Interviewer: The target is a histidine kinase, or possibly one domain of it, from unclassified Candidatus Margulisiibacteriota: MDNSNSQIALHMPKGEKFLTVARLAASGIASKMNFPQDEIEDIKMALTEACNNTLPSFNECKNNICINFLMQSDKLEITIEDKSQILEKEDYEKKNALGISFIKSLMDEMEYITDKKLGTTIKMSKYKDG

The starting binder is a nanobody, numbered sequentially along its chain: QVQLVESGGGLVQAGGSLRLSCTASGYLSNIIIEAWYRQAPGKERELVAAIILRRKFFYADSVKGRFTISRDNTKNTVSLQMDSLKPEDTAVYYCNAEEWNVELGLFEDFWGQGTQVTVSS

The predicted pose of the binder on its target:
């Protein structure tokens, strides 16, 4: 019996059609956690923005990504790991600034780590209270 | 089909001001981002300013303090007030609106055709 943390991970190819599977998973998980529908839509939008517009080279599908849903008692935490190399390091934040601001407007917490050789990790959280 | 139409471009001397307007010809029920982009000759299109979820504002560092984005809901118009203009602000300016399609789980983009802004010394 899970006490406080349950985890679901998707390992999937990059691409718009596979992102549909990730959105369905996010919707089901958030519904199971009793998020209201408008917050479920926020989570789906944030996930879509993170993948399509914030991850480098998402639509040039060459590698897989891992999307991890960590179901905690008070929040849902979503981690996206993309090991694709980043060609332009210092412009990353500038090129993704609108998308980052958009995600931060939808989610309660958002962090990202970019590394030229190790890729990008995006972590975002939504609390069940609001 | 929704169409975005820009207006207010033109020629202005450095230090001057212009006000761009963007009017939507249809109704966007689920707007999440409204933005102005610009593209100078030989350069990539870049974000200038945006309204996020109709309540938060974003500005590129190069225009912060000089440009103001605003929305008039009664006229369905988004404006970009451009003050203290510099020659490097010369570009074609495009308005953009993004809508979230709940049924498909996708963002849909709408773009204007652009309006030229030229800032001379």
């Amino acid at each position: 019996m899970d006490n406080s943390n349950s985890q679901i991970a998707l390992h999937m190819p990059k691409g718009e059609k596979f992102l549909t599977v990730a959105r369905l998973a996010a919707s089901g998980i958030a519904s199971k956690m009793n998020f209201p529908q408008d917050e479920i839509e926020d989570i789906k939008m944030a996930l879509t923005e993170a993948c399509n517009n914030t991850l480098p080279s998402f639509n040039e599908c060459k590698n897989n990504i891992c999307i991890n849903f960590l179901m905690q008692s008070d929040k849902l935490e979503i981690t996206i790991e993309d090991k694709s190399q980043i060609l332009e390091k210092e412009d990353y934040e500038k090129k993704n600034a609108l998308g980052i601001s958009f995600i931060k407007s939808l989610m309660d917490e958002m962090e990202y780590i970019t590394d030229k050789k190790l890729g990008t990790t995006i972590k975002m959280s939504k609390y069940k209270d609001g | 089909q929704v169409q975005l139409v820009e207006s207010g471009g033109g020629l202005v001397q450095a230090g001057g001001s212009l006000r761009l307007s963007c009017t939507a010809s249809g109704y966007l029920s689920n707007i999440i981002i409204e933005a102005w982009y610009r593209q100078a000759p030989g350069k990539e299109r870049e974000l200038v300013a945006a309204i996020i979820l109709r309540r938060k504002f974003f500005y590129a560092d190069s225009v912060k303090g000089r440009f103001t984005i605003s929305r008039d809901n009664t006229k369905n118009t988004v404006s970009l007030q451009m003050d203290s203009l510099k020659p490097e602000d010369t570009a074609v300016y495009y308005c953009n609106a993004e809508e979230w399609n709940v049924e498909l789980g996708l963002f849909e983009d709408f773009w204007g055709q652009g309006t030229q802004v030229t800032v001379s010394s």

How does it sit?

Designer: It lies against the target's helices. Binder residues Ile32 and Ile33 in CDR1, framework Leu47, and Ile52, Leu53 and Phe58 in CDR2 cover a largely hydrophobic patch around target Leu98 and Phe102. In CDR3, Trp100 and Phe107 rest on target Met45 and Thr48, while Gly105 reaches target Arg23. Every structure and effect on binding here is computed, not measured.

Interviewer: Hypothetically, would I31V weaken this binder's hold on the target or strengthen it?

Designer: Neither, by prediction. This CDR1 position makes no steady contact with the target as isoleucine or valine, and the starting design stays.

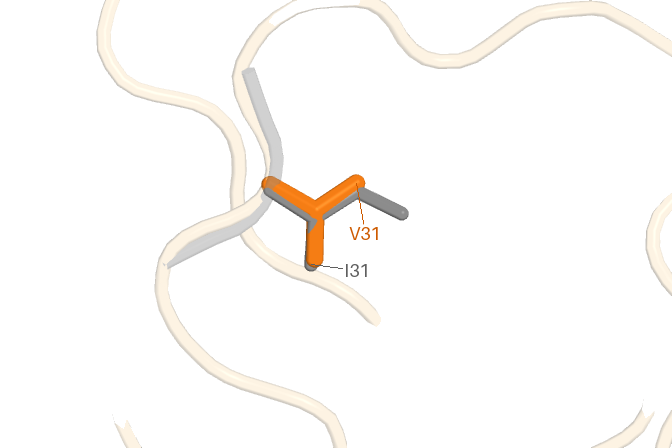
I31V, with no target residue near enough to draw; close-ups show old side chains gray, new ones orange and target residues blue. These views use one predicted model apiece and draw its polar contacts as dashes; the text goes by what most predictions agree on, which may be fewer bonds.

Interviewer: After G105E, how well does it bind?

Designer: Better, the prediction says, making this the best design so far. Glycine offers only a backbone hydrogen bond to target Arg23. Glutamate keeps that, lies against target Arg23 and Lys44, and forms salt bridges with both, so complementary charge probably explains the gain. Binder Arg55 also picks up a hydrogen bond to the backbone of target Ser105.

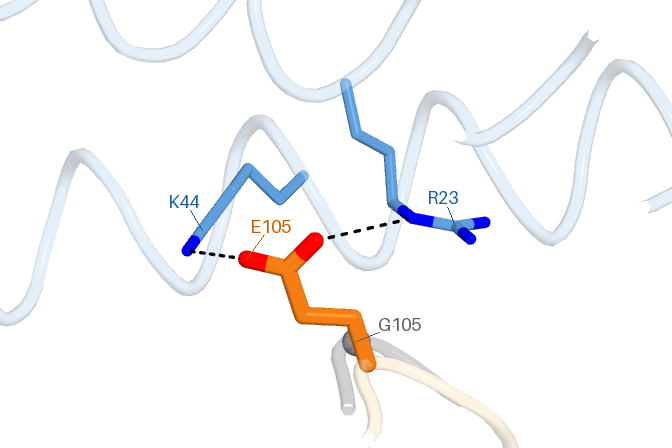
G105E with target Arg23 and Lys44.

Interviewer: Which binds more tightly, the F107L variant or the best design so far?

Designer: The best design so far, by a wide predicted margin. The binder's Phe107 spans target Met45, Thr48, Glu49 and Phe102, whereas leucine reaches only Thr48 and Glu49. CDR2 also loses its contacts with target Ser105. The aromatic ring seems necessary to reach both hydrophobic partners.

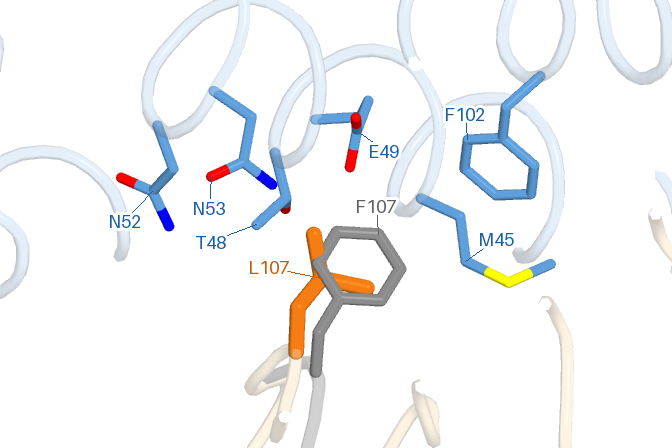
F107L with target Met45, Thr48, Glu49 and Phe102.

Interviewer: What is the expected outcome of L53R?

Designer: Probably unchanged binding, so leucine stays. Arginine still touches target Phe102 and Leu106, adds a salt bridge to Asp42, and hydrogen-bonds to the Ser105 backbone. Binder Arg55 loses its own bond to that backbone, so gains and losses may cancel.

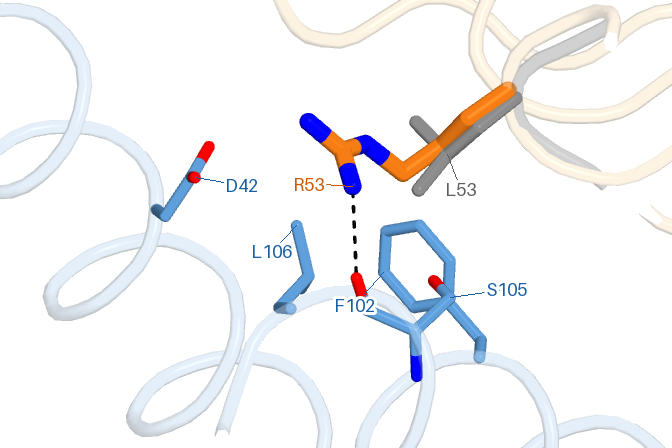
L53R with target Asp42, Phe102, Ser105 and Leu106.

Interviewer: How would you rate I32V together with R55G?

Designer: Predicted to be beneficial, and both carry forward in the best design so far. Valine, like isoleucine, sits against target Phe102, while glycine gives up the hydrogen bond to target Ser105. Nearby CDR2 contacts shift: binder Arg54 pairs with target Asp42, and binder Lys56 meets target Ser105, while binder Leu53 leaves target Ser105 and Leu106. Glycine's flexibility might let the loop resettle, but neither swap can be credited separately.

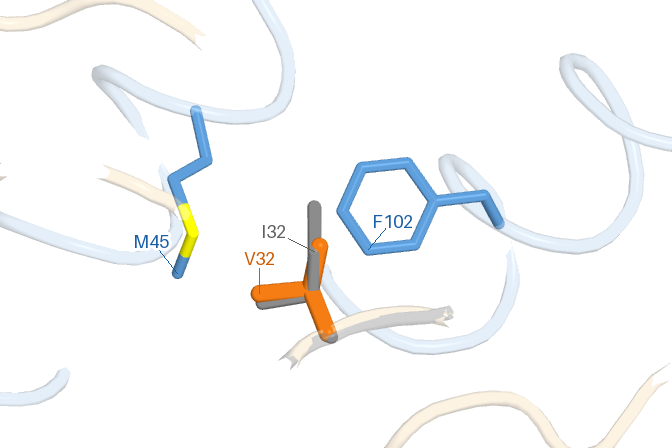
I32V with target Met45 and Phe102.

Interviewer: How does predicted affinity change with V32N plus L53R?

Designer: It falls, so neither is kept. Asparagine still touches target Phe102, but sets a polar amide against a hydrophobic ring. Binder Arg53 bridges to target Asp42, and binder Arg54 now lies near the like-charged target Lys126. I suspect the asparagine, though this pair cannot establish that.

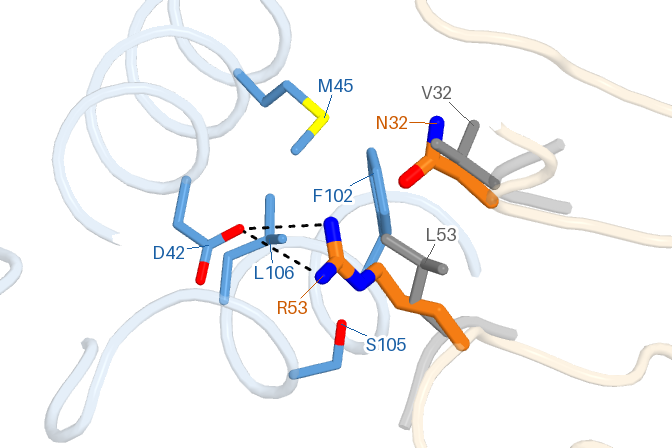
V32N and L53R with target Asp42, Met45, Phe102 and Leu106.

Interviewer: Would L28I help or hurt?

Designer: Neither is expected, and it is not adopted. Both isomers at this CDR1 position lack any lasting contact with the target.

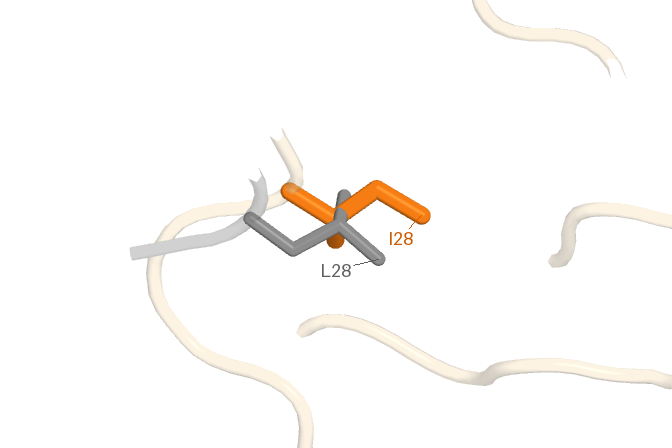
L28I, with no target residue close enough to show.

Interviewer: How well does it bind after L53R alone, now that the binder has Val32 and Gly55?

Designer: About as well as before in the prediction, so leucine remains. Arginine keeps the contact with target Phe102 and adds Leu106 and the Asp42 salt bridge. Binder Arg54 already pairs with that aspartate, so another partner may add little. This also points to V32N as the cause of the paired variant's decline.

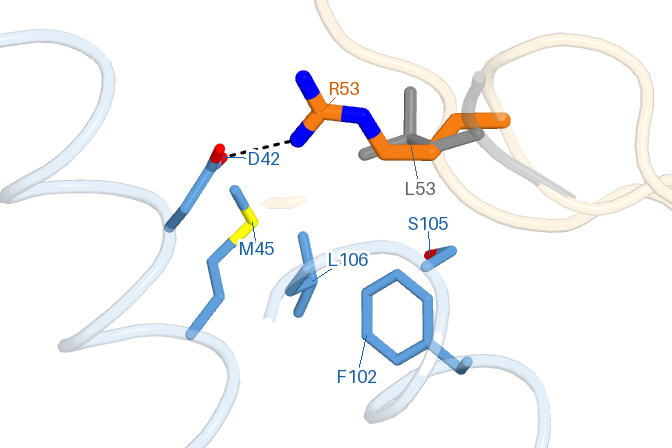
L53R with target Asp42, Phe102 and Leu106.

Interviewer: Compare the variant carrying F58V and E98M with the best design so far. Which is tighter?

Designer: Their predicted binding looks equivalent, and neither swap stays. Binder position 58 trades target Ala97 for Leu98. In CDR3, methionine replaces a glutamate close to the like-charged target Glu49, and touches target Phe102. The swaps could each be neutral or could offset one another.

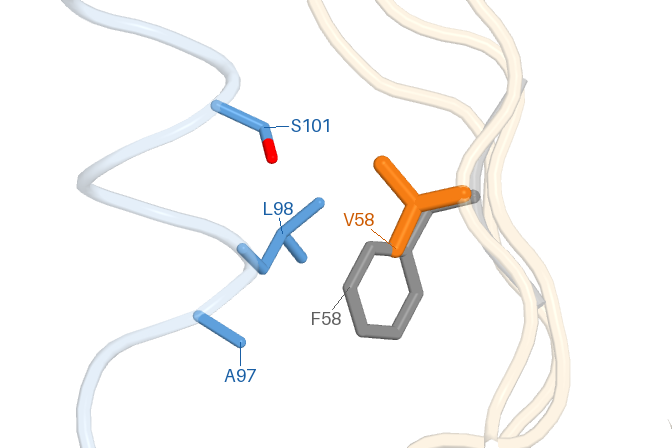
F58V with target Ala97, Leu98 and Ser101.

Interviewer: What do you expect from V102R?

Designer: Binding is predicted to stay the same, so it is left out. This CDR3 valine only grazes target Glu41. Arginine makes fuller contact but forms no salt bridge, despite the opposite charges.

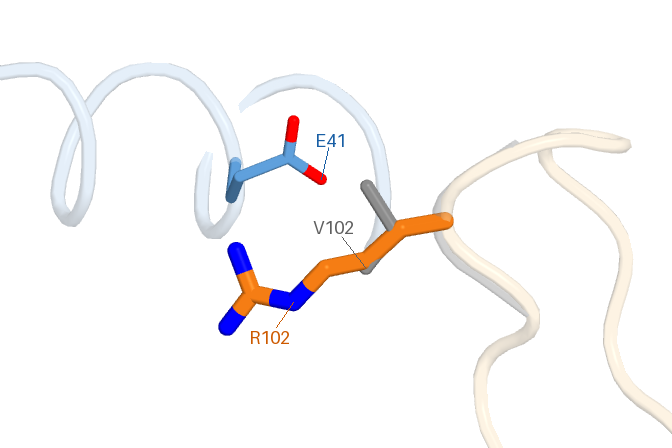
V102R with target Glu41.

Interviewer: How does S29P combined with V102R rate?

Designer: Neutral in the model, and neither carries forward. Binder position 29 in CDR1 has no steady hold on the target as serine or proline. This time the arginine merely brushes target Glu41, suggesting a marginal contact.

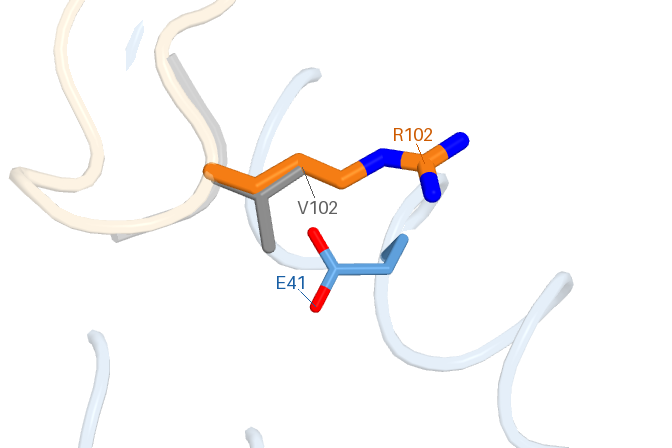
V102R with target Glu41.

Interviewer: What happens to predicted affinity with K56M?

Designer: It holds steady, so lysine stays. Methionine keeps this CDR2 position's contact with target Ser105 and adds Ser101. Both side chains are long and flexible, and the charge appears dispensable.

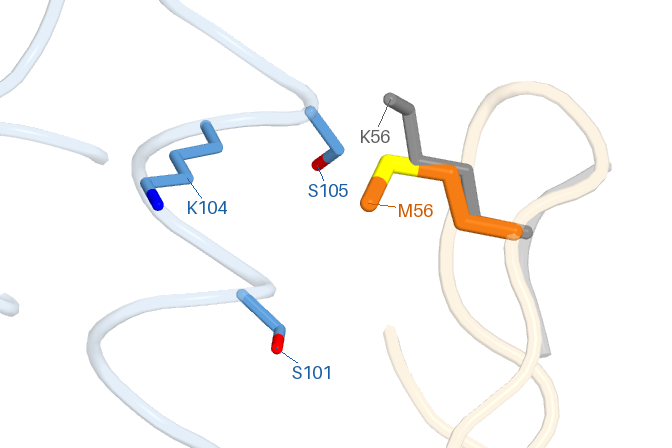
K56M with target Ser101, Lys104 and Ser105.

Interviewer: Would E98M on its own loosen or tighten the binder's grip on the target?

Designer: Neither, as modelled, so it is not kept. It again removes the like-charge pairing with target Glu49 and reaches target Phe102. The contacts do not explain why that brings no gain. The result does suggest that F58V is roughly neutral too.

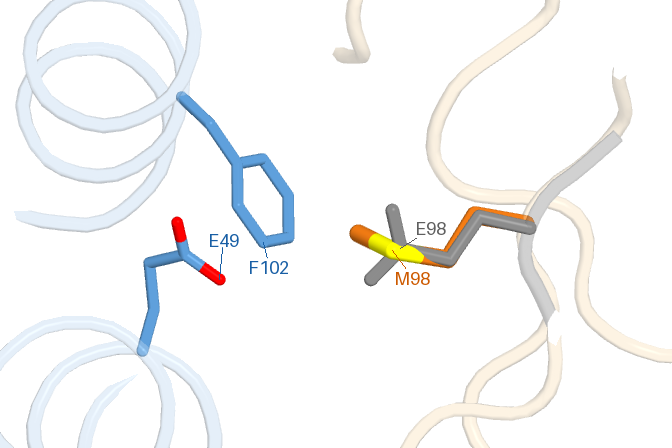
E98M with target Glu49 and Phe102.

Interviewer: How well does it bind after I52G?

Designer: Far less well, by prediction, so isoleucine stays. The binder's Ile52 nestles against target Leu98, Ser101 and Phe102, and glycine loses all three. It probably leaves a hollow in the hydrophobic core and may loosen CDR2. A new contact between binder Leu53 and target Leu106 does not compensate.

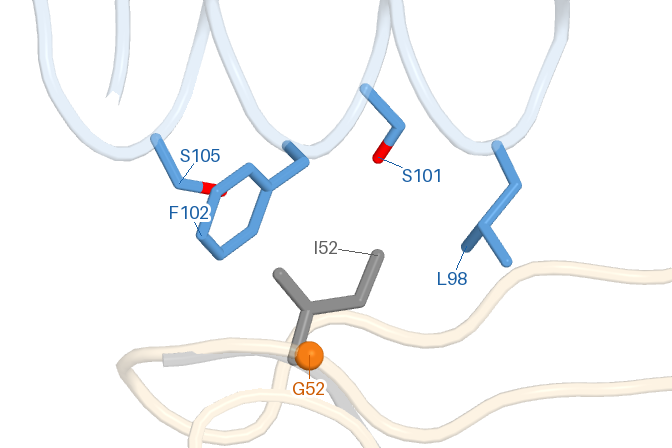
I52G with target Leu98, Ser101 and Phe102.

Interviewer: Between the E105R variant and the best design so far, which binds more tightly?

Designer: The best design so far is predicted to be much tighter. Arginine retains the backbone hydrogen bond and the packing against target Arg23, but loses the salt bridges to Arg23 and Lys44. It also brings positive charge to an already positive site, which supports charge as the reason glutamate helps.

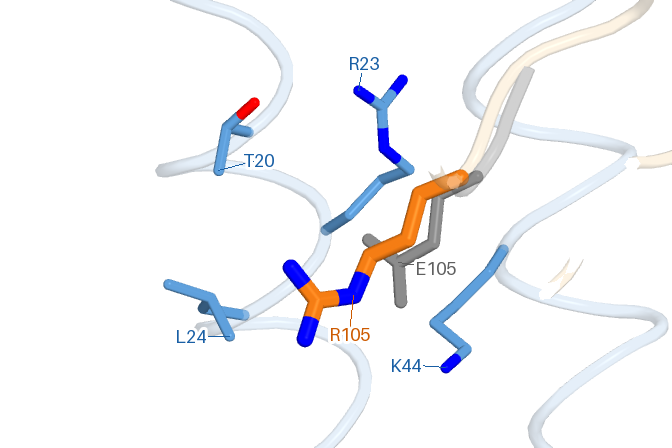
E105R with target Arg23 and Lys44.

Interviewer: What is the expected result of I52T?

Designer: Probably diminished binding, so it is dropped. Threonine is branched like isoleucine, but shorter and polar, and only skims target Leu98 and Phe102. Binder Ala50 gains a contact with target Leu98. The loss is smaller than with glycine, consistent with threonine partly filling a space that favors hydrophobic bulk.

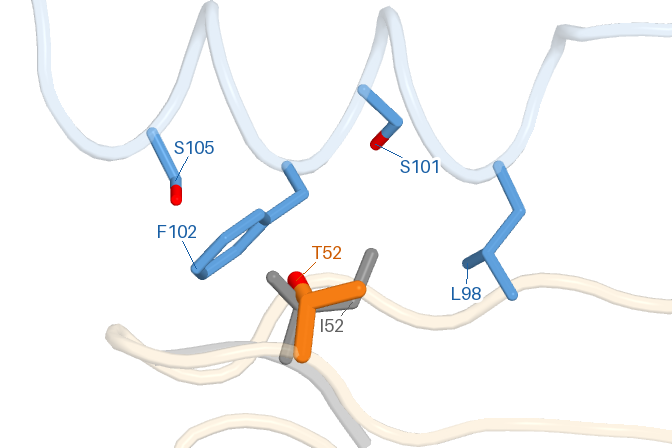
I52T with target Leu98, Ser101 and Phe102.

Interviewer: How would you rate V32A?

Designer: Predicted to be harmful, so valine stays. Alanine still touches target Phe102, but offers less hydrophobic surface. Binder Leu53 now meets target Met45, and binder Glu105 comes near the like-charged target Glu41. Together with the asparagine result, this suggests position 32 needs both some bulk and a nonpolar character.

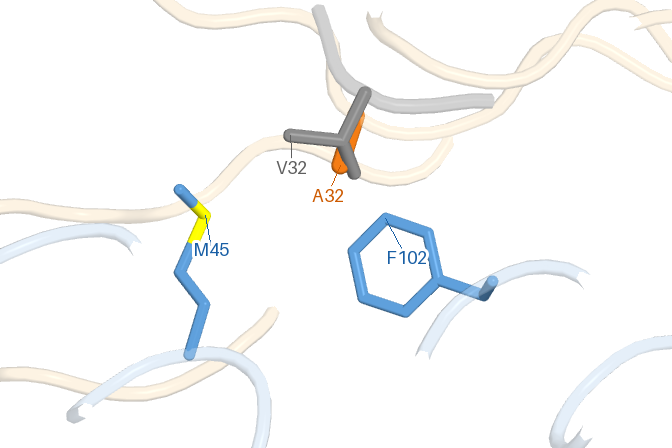
V32A with target Met45 and Phe102.

Interviewer: Which design comes out best overall?

Designer: The one carrying G105E, I32V and R55G. It is predicted to bind far better than the start, with a confidently modelled interface.

Its sequence is: QVQLVESGGGLVQAGGSLRLSCTASGYLSNIVIEAWYRQAPGKERELVAAIILRGKFFYADSVKGRFTISRDNTKNTVSLQMDSLKPEDTAVYYCNAEEWNVELELFEDFWGQGTQVTVSS

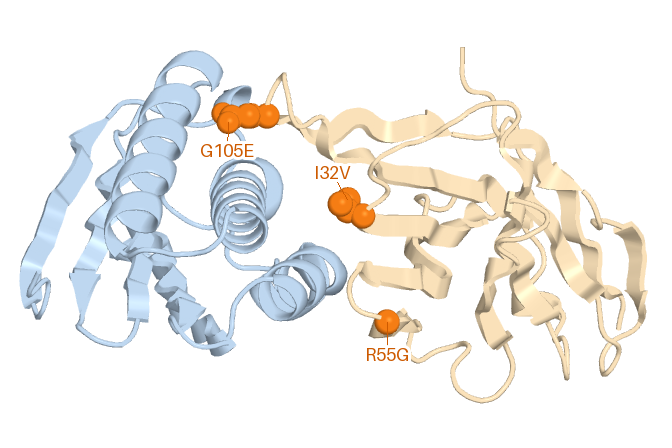
The final complex, with the target pale blue, the binder pale orange and side chains that differ from the start as orange spheres.

Interviewer: What does this target want from a binder?

Designer: The predictions favor hydrophobic cover around target Leu98 and Phe102, with matching charge alongside. On the binder, that means a bulky aliphatic residue such as Ile52, a branched nonpolar one such as Val32, and aromatic Phe107 spanning target Met45 and Phe102. Binder position 105 favors glutamate, facing target Arg23 and Lys44. Binder Gly55 is favored in combination with Val32. Binder Ile33, Leu47, Arg54 and Trp100 also make contacts, but no variant tests them.

Binder positions 28, 29, 31, 53, 56, 58, 98 and 102 tolerate the swaps tried without a predicted gain, so an extra contact is not necessarily an improvement. The predictions argue against shrinking the binder's Ile52, Val32 or Phe107, putting polar groups at 32 or 52, and placing positive charge at 105.